# A minibinder against the XerD recombinase

The target was the bacterial integrase, or recombinase, XerD, possibly represented by a single domain.

Target sequence: MQNFRLGELLEKMLYNEKARGISQKTLKKHHKFLKRFFEFLKKEQIYFLEDVKSKSIREFMLMKLDEGCAKTYVNSHLRSIRAYFKYCARRHI

Starting minibinder: MSEEKEEKKEEKEKEAFLAEIDELIKELKELIKDFEERNRFWGIFLEFMKEFLEYIKEKVSKDNDDNKEYVDEFISEIKEEVEEIKEELK

Predicted complex (target, then binder):
């Protein structure tokens, strides 16, 4: 059973999205938001994708809201997280 | 009484919105069952969406709608995601 580090597939995802015509602005946004999410997970002592739970994502969102981030800005982080997990799911097959 | 009619309209719209959220939660529960054994990354993602809808439902029930556009945008994105996942199940 292969374990993936949190960001192990990040650069591959960004390359794939670029090949599909996703703008450079969006790719930079994904990179920034996913790095923030992974840093949060590491503080929670989560280092592998297999150990991420839905609770982890919820706690990240609640933290961003408590920091005073706009709700639409928090939703933008969720979009990046969804894109990454969808990519990881497709690669796991 | 125009105030009373406005309050009934708002309550009706709130009830319709909450019902829409409940439908999405139902669909997500079914998708989670289908994917839990196939691919855990789909399961994590689907469970998160369900839990966030439950959180939104609680906020709407308490008349906290100061960012209705954000909530509507998120609902729309979940609907698109659910349809995309259903397509992949075919």
């Amino acid at each position: 059973m292969q374990n993936f580090r949190l960001g192990e597939l990040l650069e591959k995802m960004l390359y794939n999205e670029k090949a599909r015509g996703i703008s450079q602005k969006t790719l930079k946004k994904h990179h920034k938001f996913l790095k923030r999410f992974f840093e949060f997970l590491k503080k929670e002592q989560i280092y592998f994708l297999e150990d991420v739970k839905s609770k982890s994502i919820r706690e990240f969102m609640l933290m961003k809201l408590d920091e005073g981030c706009a709700k639409t800005y928090v939703n933008s982080h969720l979009r990046s997280i969804r894109a990454y997990f969808k990519y990881c799911a497709r690669r796991h097959i | 009484m125009s105030e009373e009619k406005e309050e009934k309209k708002e309550e009706k719209e709130k009830e319709a919105f909450l019902a829409e959220i409940d439908e999405l939660i139902k669909e997500l529960k079914e998708l989670i069952k289908d994917f839990e054994e196939r691919n855990r990354f789909w399961g994590i993602f689907l469970e998160f969406m369900k839990e966030f809808l439950e959180y939104i439902k609680e906020k709407v029930s308490k008349d906290n709608d100061d960012n209705k556009e954000y909530v509507d945008e998120f609902i729309s994105e979940i609907k698109e995601e659910v349809e995309e996942i259903k397509e992949e199940l075919k």

All structures and effects on binding described here were computed, and none was measured in an experiment.

## F45Q/E51R/Y70W

The binder bearing F45Q/E51R/Y70W was predicted to hold the target about as well as the starting design, which remained the incumbent. On the binder's second helix, Q45 kept only target F85 of the patch that phenylalanine had covered, and reversing the charge at 51 removed links to target S54 and R58. On the third helix, W70 added a hydrogen bond to the backbone of target K71. Gains and losses may have cancelled.

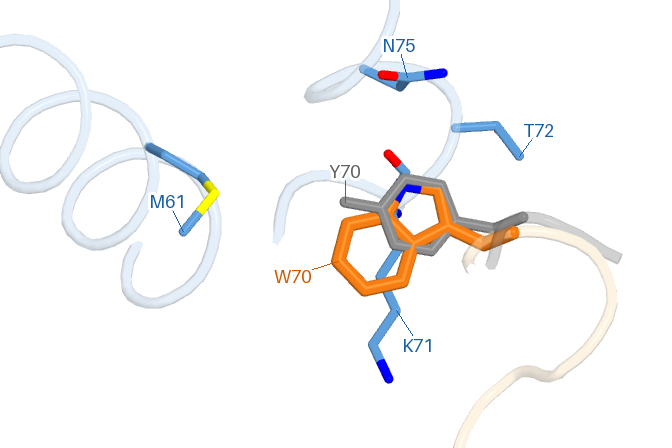
Y70W is shown near target K71, T72 and N75, with the old side chain gray, the new one orange and target residues blue. Only one of the repeated predictions is pictured each time, with dashes for its possible hydrogen bonds; only those that persist from model to model count as bonds in the text.

## Y70E

Following Y70E, predicted binding was essentially unaltered, and the swap was not kept. The tyrosine had lain against target K71, T72 and N75, whereas glutamate reached only T72. An aromatic ring therefore seemed dispensable on this polar patch.

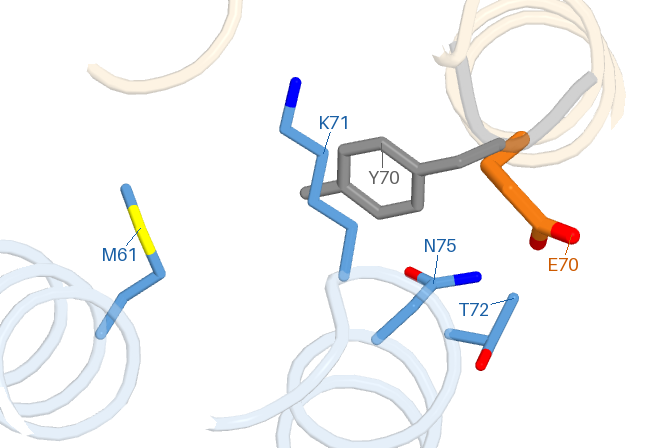
Y70E is shown with target K71, T72 and N75.

## N39Q/F45E

With N39Q/F45E, engagement was expected to be impaired, and the incumbent stood. Binder N39, in the loop before the second helix, had hydrogen-bonded to the backbone of target A89, while F45 had rested on target R82, F85 and K86. The candidate could not be placed reliably, so its contacts were unknown. A longer amide may have missed the backbone, or a carboxylate may have been costly beside target F85.

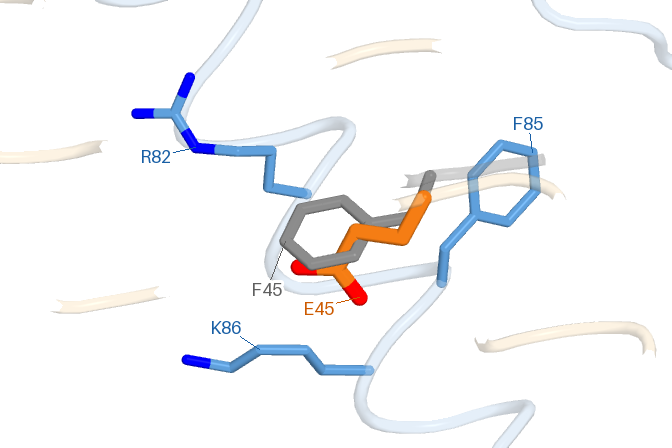
F45E is shown with target R82, F85 and K86.

## I44G/E84L

Once I44G/E84L was introduced, the design became a weaker binder in the model and was set aside. Binder I44 had nestled against target V52, K53 and F85, and E84, on the third helix, had paired with target K86. No dependable pose emerged. Glycine removes nonpolar surface and tends to destabilize helices, while leucine cannot form a salt bridge, so either swap could have contributed.

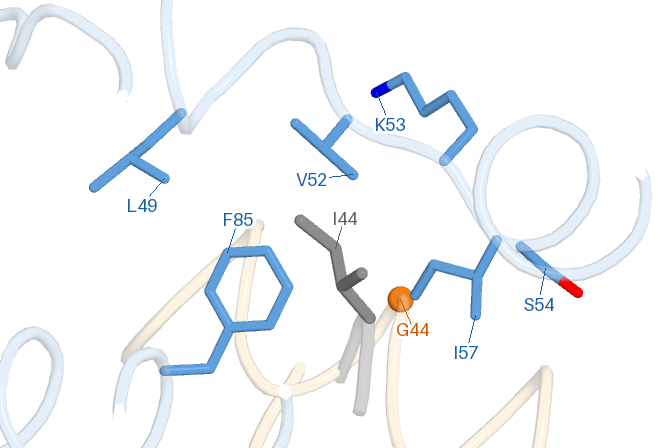
I44G is shown among target V52, K53, F85 and their neighbors.

## E47Q

The binder bearing E47Q was predicted to stick as well as the incumbent and did not replace it. Both side chains lay against target S54 from the second helix. That contact apparently had no need of a negative charge.

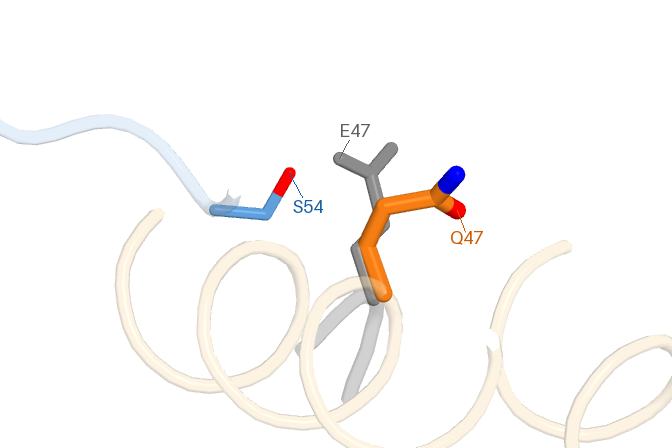
E47Q is shown beside target S54.

## F48W/E73Q/E88D

Following F48W/E73Q/E88D, computed binding was about the same, leaving the incumbent in place. Binder W48 still met target S54, I57 and L78, but exchanged R58 and M61 for R82, suggesting that this largely nonpolar site could accommodate a bigger ring. On the third helix, residue 73 only grazed the target before and after, and the shorter D88 kept the salt bridge to target R90.

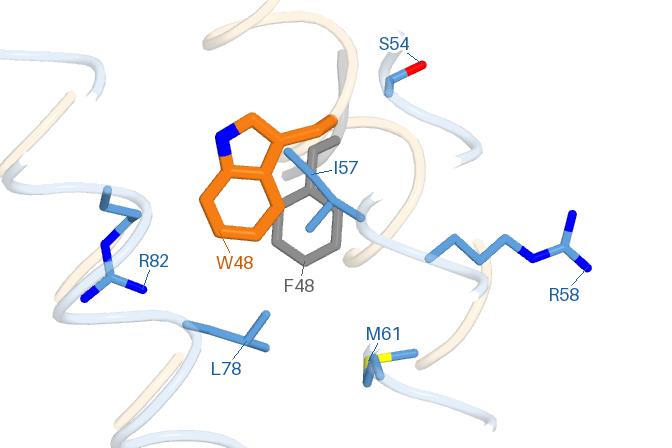
F48W is shown with target I57, R58, M61, L78 and R82.

## E47H/Y55M/N67Q

With E47H/Y55M/N67Q, engagement was expected to be preserved, and nothing was carried forward. Binder H47 drifted from target S54 and Q67 from target K71, while M55 lay against target R58 and M61 in place of L62. Binder E51 also lost its salt bridge to R58. These contacts may have been minor, or the methionine may have compensated.

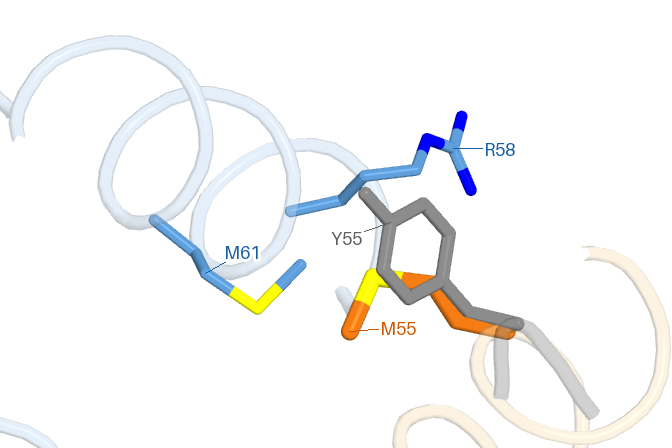
Y55M is shown with target R58 and M61, the old binder overlaid on the new pose.

## F52W

Once F52W was introduced, the design became a tighter binder by prediction and took over as the incumbent. Phenylalanine, on the second helix, had reached only target M61. The larger indole spread across M61, R58, L62 and L65, and binder F45 gained contact with target L78. The likely benefit was the burial of a nonpolar stretch of target helix that the smaller ring had covered incompletely.

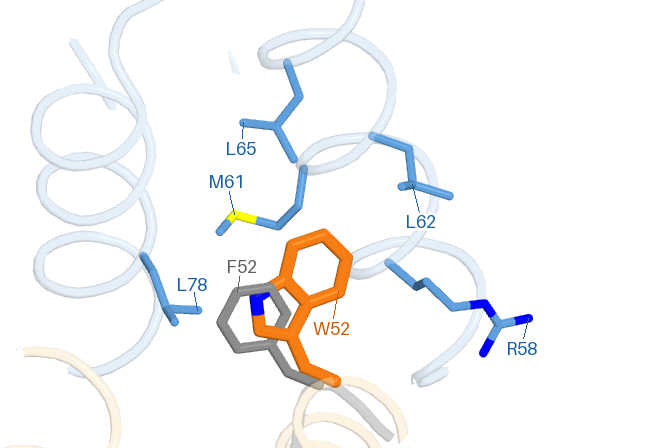
F52W is shown against target R58, M61, L62 and L65.

## F74I

The binder bearing F74I was modelled as holding the target about as well as the incumbent, so F74 stayed. The ring had extended from the third helix to target L78, whereas isoleucine met N75 instead. Its contact with L78 seemed to contribute little in this setting.

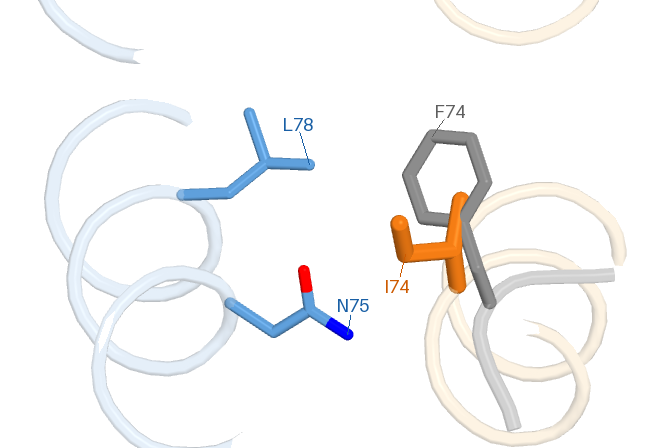
F74I is shown with target N75 and L78.

## E84L

Following E84L alone, predicted binding was unaltered, and the incumbent stood. Glutamate had formed salt bridges with target K86 and R90, while leucine merely brushed K86. Exposed ion pairs often yield little because both partners are well hydrated when apart. The result made E84L a less likely cause of the earlier loss with I44G/E84L.

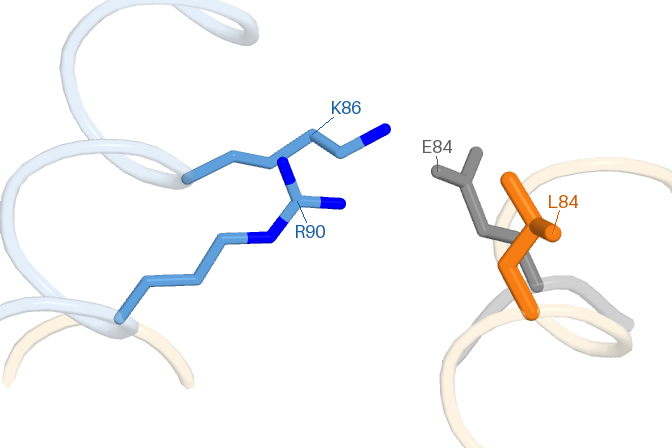
E84L is shown with target K86 and R90.

## E81Q

With E81Q, engagement was expected to be enhanced, and the candidate became the incumbent. Glutamine, on the third helix, stayed against target R82 but gave up the salt bridge, which binder E84 took over. A neutral amide may have been easier to shield from water here, with the neighboring acid still balancing the arginine's charge.

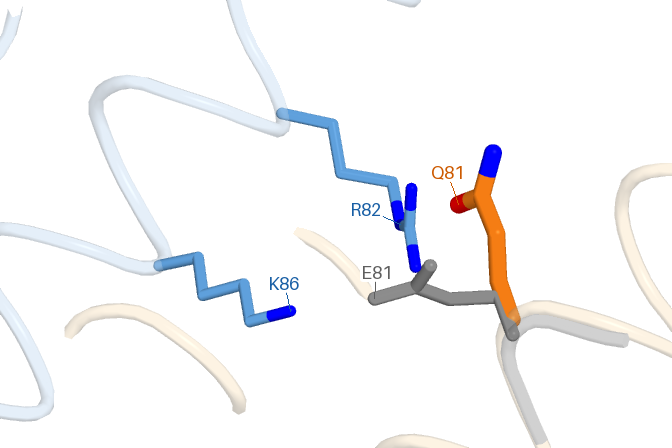
E81Q is shown with target R82 and K86.

## F41D/E88Y

Once F41D/E88Y was introduced, the predicted result was a weaker binder, which was discarded. Binder F41, early in the second helix, had sat among target L49, F85, C88, A89 and I93. Aspartate retained L49 and C88 and hydrogen-bonded to target H92, while Y88 replaced a salt bridge to target R90 with simple packing. A small charged group in a nonpolar pocket was the more plausible liability, although neither swap was tested alone.

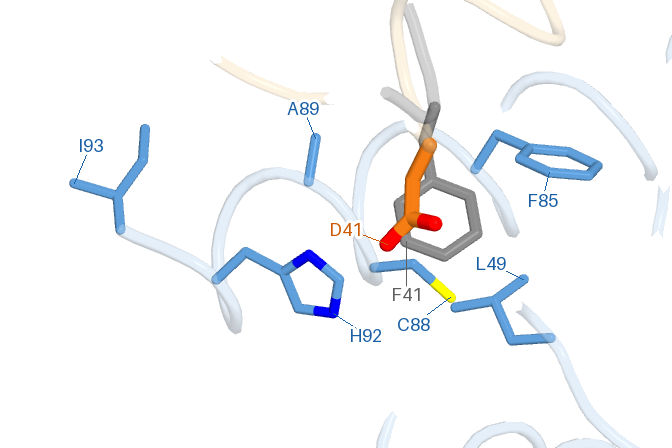
F41D is shown among target L49, F85, C88, A89, H92 and I93.

## I44L/W52L/Y70D

The binder bearing I44L/W52L/Y70D was predicted to stick far worse than the incumbent and was dropped. Binder L52 touched target M61 and L78 but abandoned R58, L62 and L65. L44 traded target K53 for V52, and D70 left target K71 and N75 for T72. The whole pose shifted, costing binder N39 its hydrogen bond to target A89. Losing the indole probably mattered, given the gain from F52W, but the other swaps may have shared the blame.

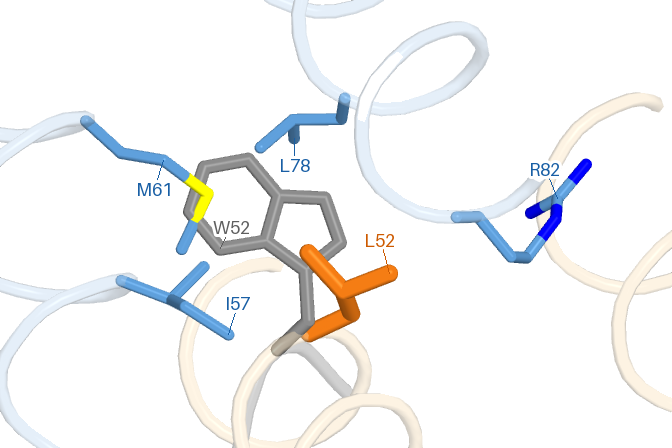
W52L is shown with target I57, M61, L78 and R82, the old binder overlaid on the new pose.

## F48M

Following F48M, computed binding was reduced, and F48 was retained. Methionine kept target I57 and L78 and reached R82, but lost S54, R58 and M61. Binder W52 also lost touch with R58. Tryptophan had given up R58 and M61 too, in a candidate with no predicted penalty, so the difference may have lain in the broad, rigid face of an aromatic ring.

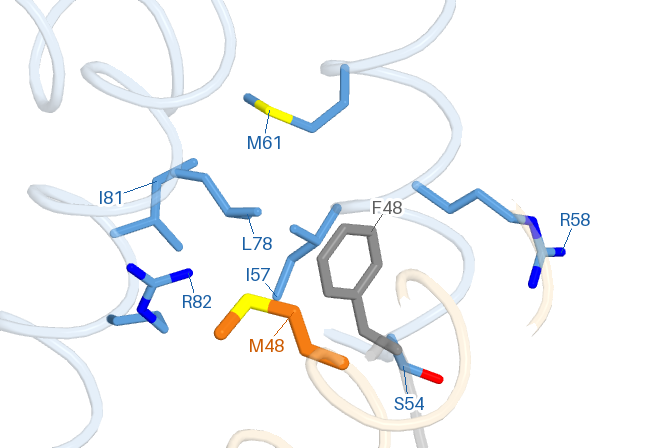
F48M is shown with target S54, I57, R58, M61, L78 and R82.

## R38M/E77D/E84R

With R38M/E77D/E84R, engagement was expected to be impaired, and the incumbent stood. Binder residue 38, on the first helix, made no lasting target contact in either form. D77 kept the salt bridge to target R79 but no longer lay along its side chain, and R84 lost the pairings with target R82 and K86. Since neutral leucine had been tolerated at 84, a positive charge facing this basic surface was a plausible, though unproven, cause.

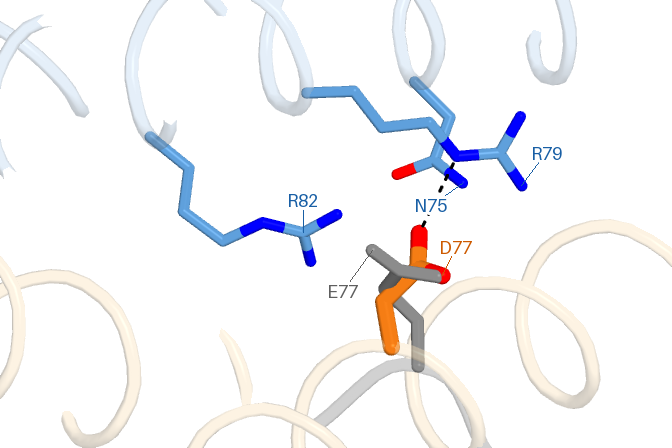
E77D is shown with target N75, R79 and R82.

## F41Y/E47Q/E73T

Once F41Y/E47Q/E73T was introduced, the design became a tighter binder in the model, and all three swaps were kept. Binder Y41 occupied much the same pocket as phenylalanine, and Q47 still met target S54. T73 gave up a salt bridge to target R79, settled against K71, T72 and N75, and formed a backbone hydrogen bond with N75. Binder E69 and F74 also reached K71, although F74 left L78. Closer seating of the third helix may have explained the gain, but no swap could be credited alone.

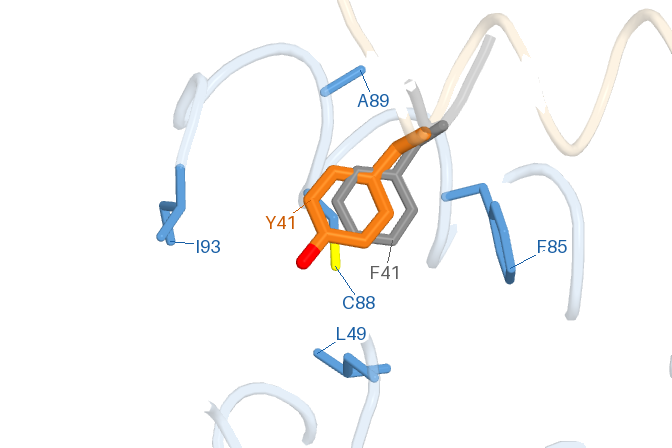
F41Y is shown among target L49, F85, C88, A89 and I93.

## F35Q/E84L

The binder bearing F35Q/E84L was predicted to stick better than the incumbent and replaced it. Binder residue 35, on the first helix, had no stable target contact before or after. L84 lost the salt bridge to target K86 and only skimmed R82. Elsewhere, binder F45 gained target I81 and F85, and binder I85 met R82, while other contacts lapsed. E84L had been neutral in an earlier background, and the swapped residues' own contacts did not explain the improvement.

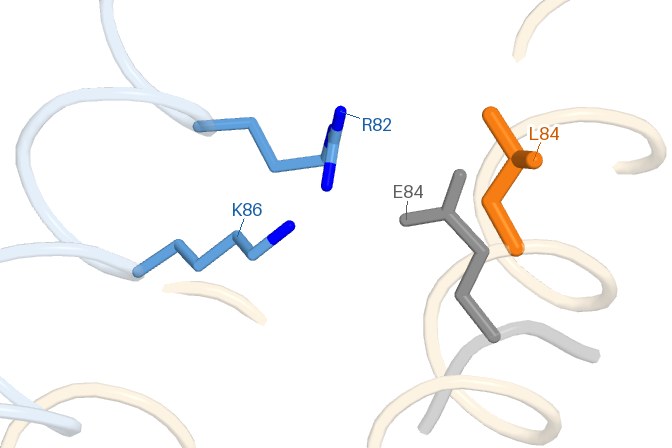
E84L is shown with target R82 and K86.

## Y70F/F74I/I78T

Following Y70F/F74I/I78T, predicted binding was reduced, and the candidate was rejected. Binder F74 had by then come to rest on target L65, K71 and N75, whereas isoleucine only grazed N75. F70 kept target K71 and added N75, and binder residue 78 stayed clear of the target. Binder T73 slipped from target K71 and T72. The once tolerated F74I may have become costly in the new arrangement, though its companions could also have contributed.

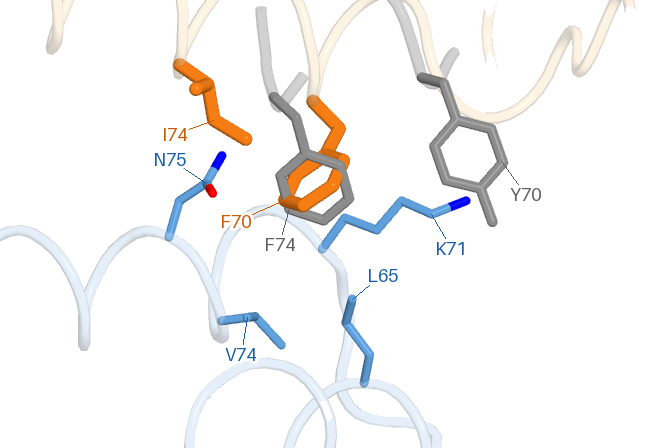
F74I and Y70F are shown with target L65, K71, V74 and N75.

## R40A

With R40A, engagement was expected to be preserved, and the incumbent was left unchanged. Arginine, at the start of the second helix, had hydrogen-bonded to the backbone of target E50 but also sat near the like-charged target K53. Alanine removed both the bond and the repulsion, which may have roughly offset each other.

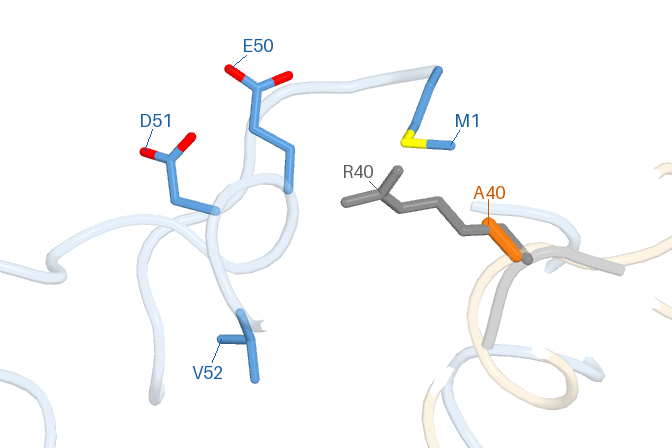
R40A is shown near target E50, D51 and V52.

## The resulting design

The best design carried F35Q/F41Y/E47Q/F52W/E73T/E81Q/E84L. Its predicted binding was far better than that of the start, and its interface was modelled with confidence.

Final sequence: MSEEKEEKKEEKEKEAFLAEIDELIKELKELIKDQEERNRYWGIFLQFMKEWLEYIKEKVSKDNDDNKEYVDTFISEIKEQVELIKEELK

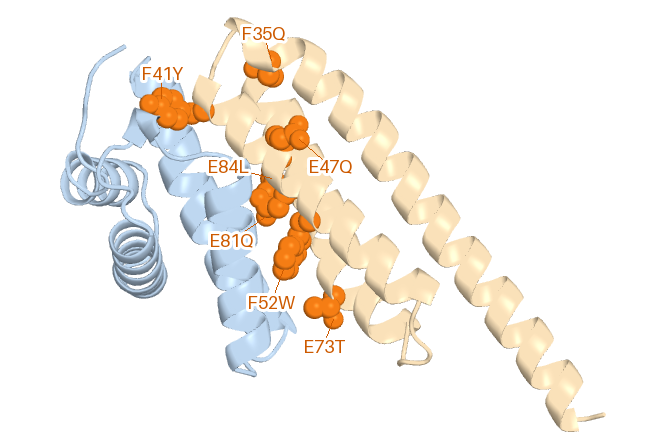
The final complex is shown with the target pale blue, the binder pale orange and the changed side chains as orange spheres.

## What the target wanted from a binder

The predictions favored a largely aromatic face on the binder's second helix. The clearest preferences were tryptophan at 52, covering target M61, L62 and L65, and an aromatic ring at 48, against target I57 and L78. The best design also had a ring at 41 for the pocket around target L49 and C88, with I44 and F45 on target F85, although the evidence there came from combined swaps.

On the third helix, the predictions favored neutral glutamine at 81 beside target R82 and, less certainly, T73 and F74 near target K71 and N75. Binder positions 40, 47 and 70 tolerated some change, and individual salt bridges were often expendable. Methionine at 48 was disfavored outright. Acids at 41 or 45, glycine at 44, leucine at 52 and arginine at 84 appeared only in combinations predicted to bind more weakly, and so were best avoided.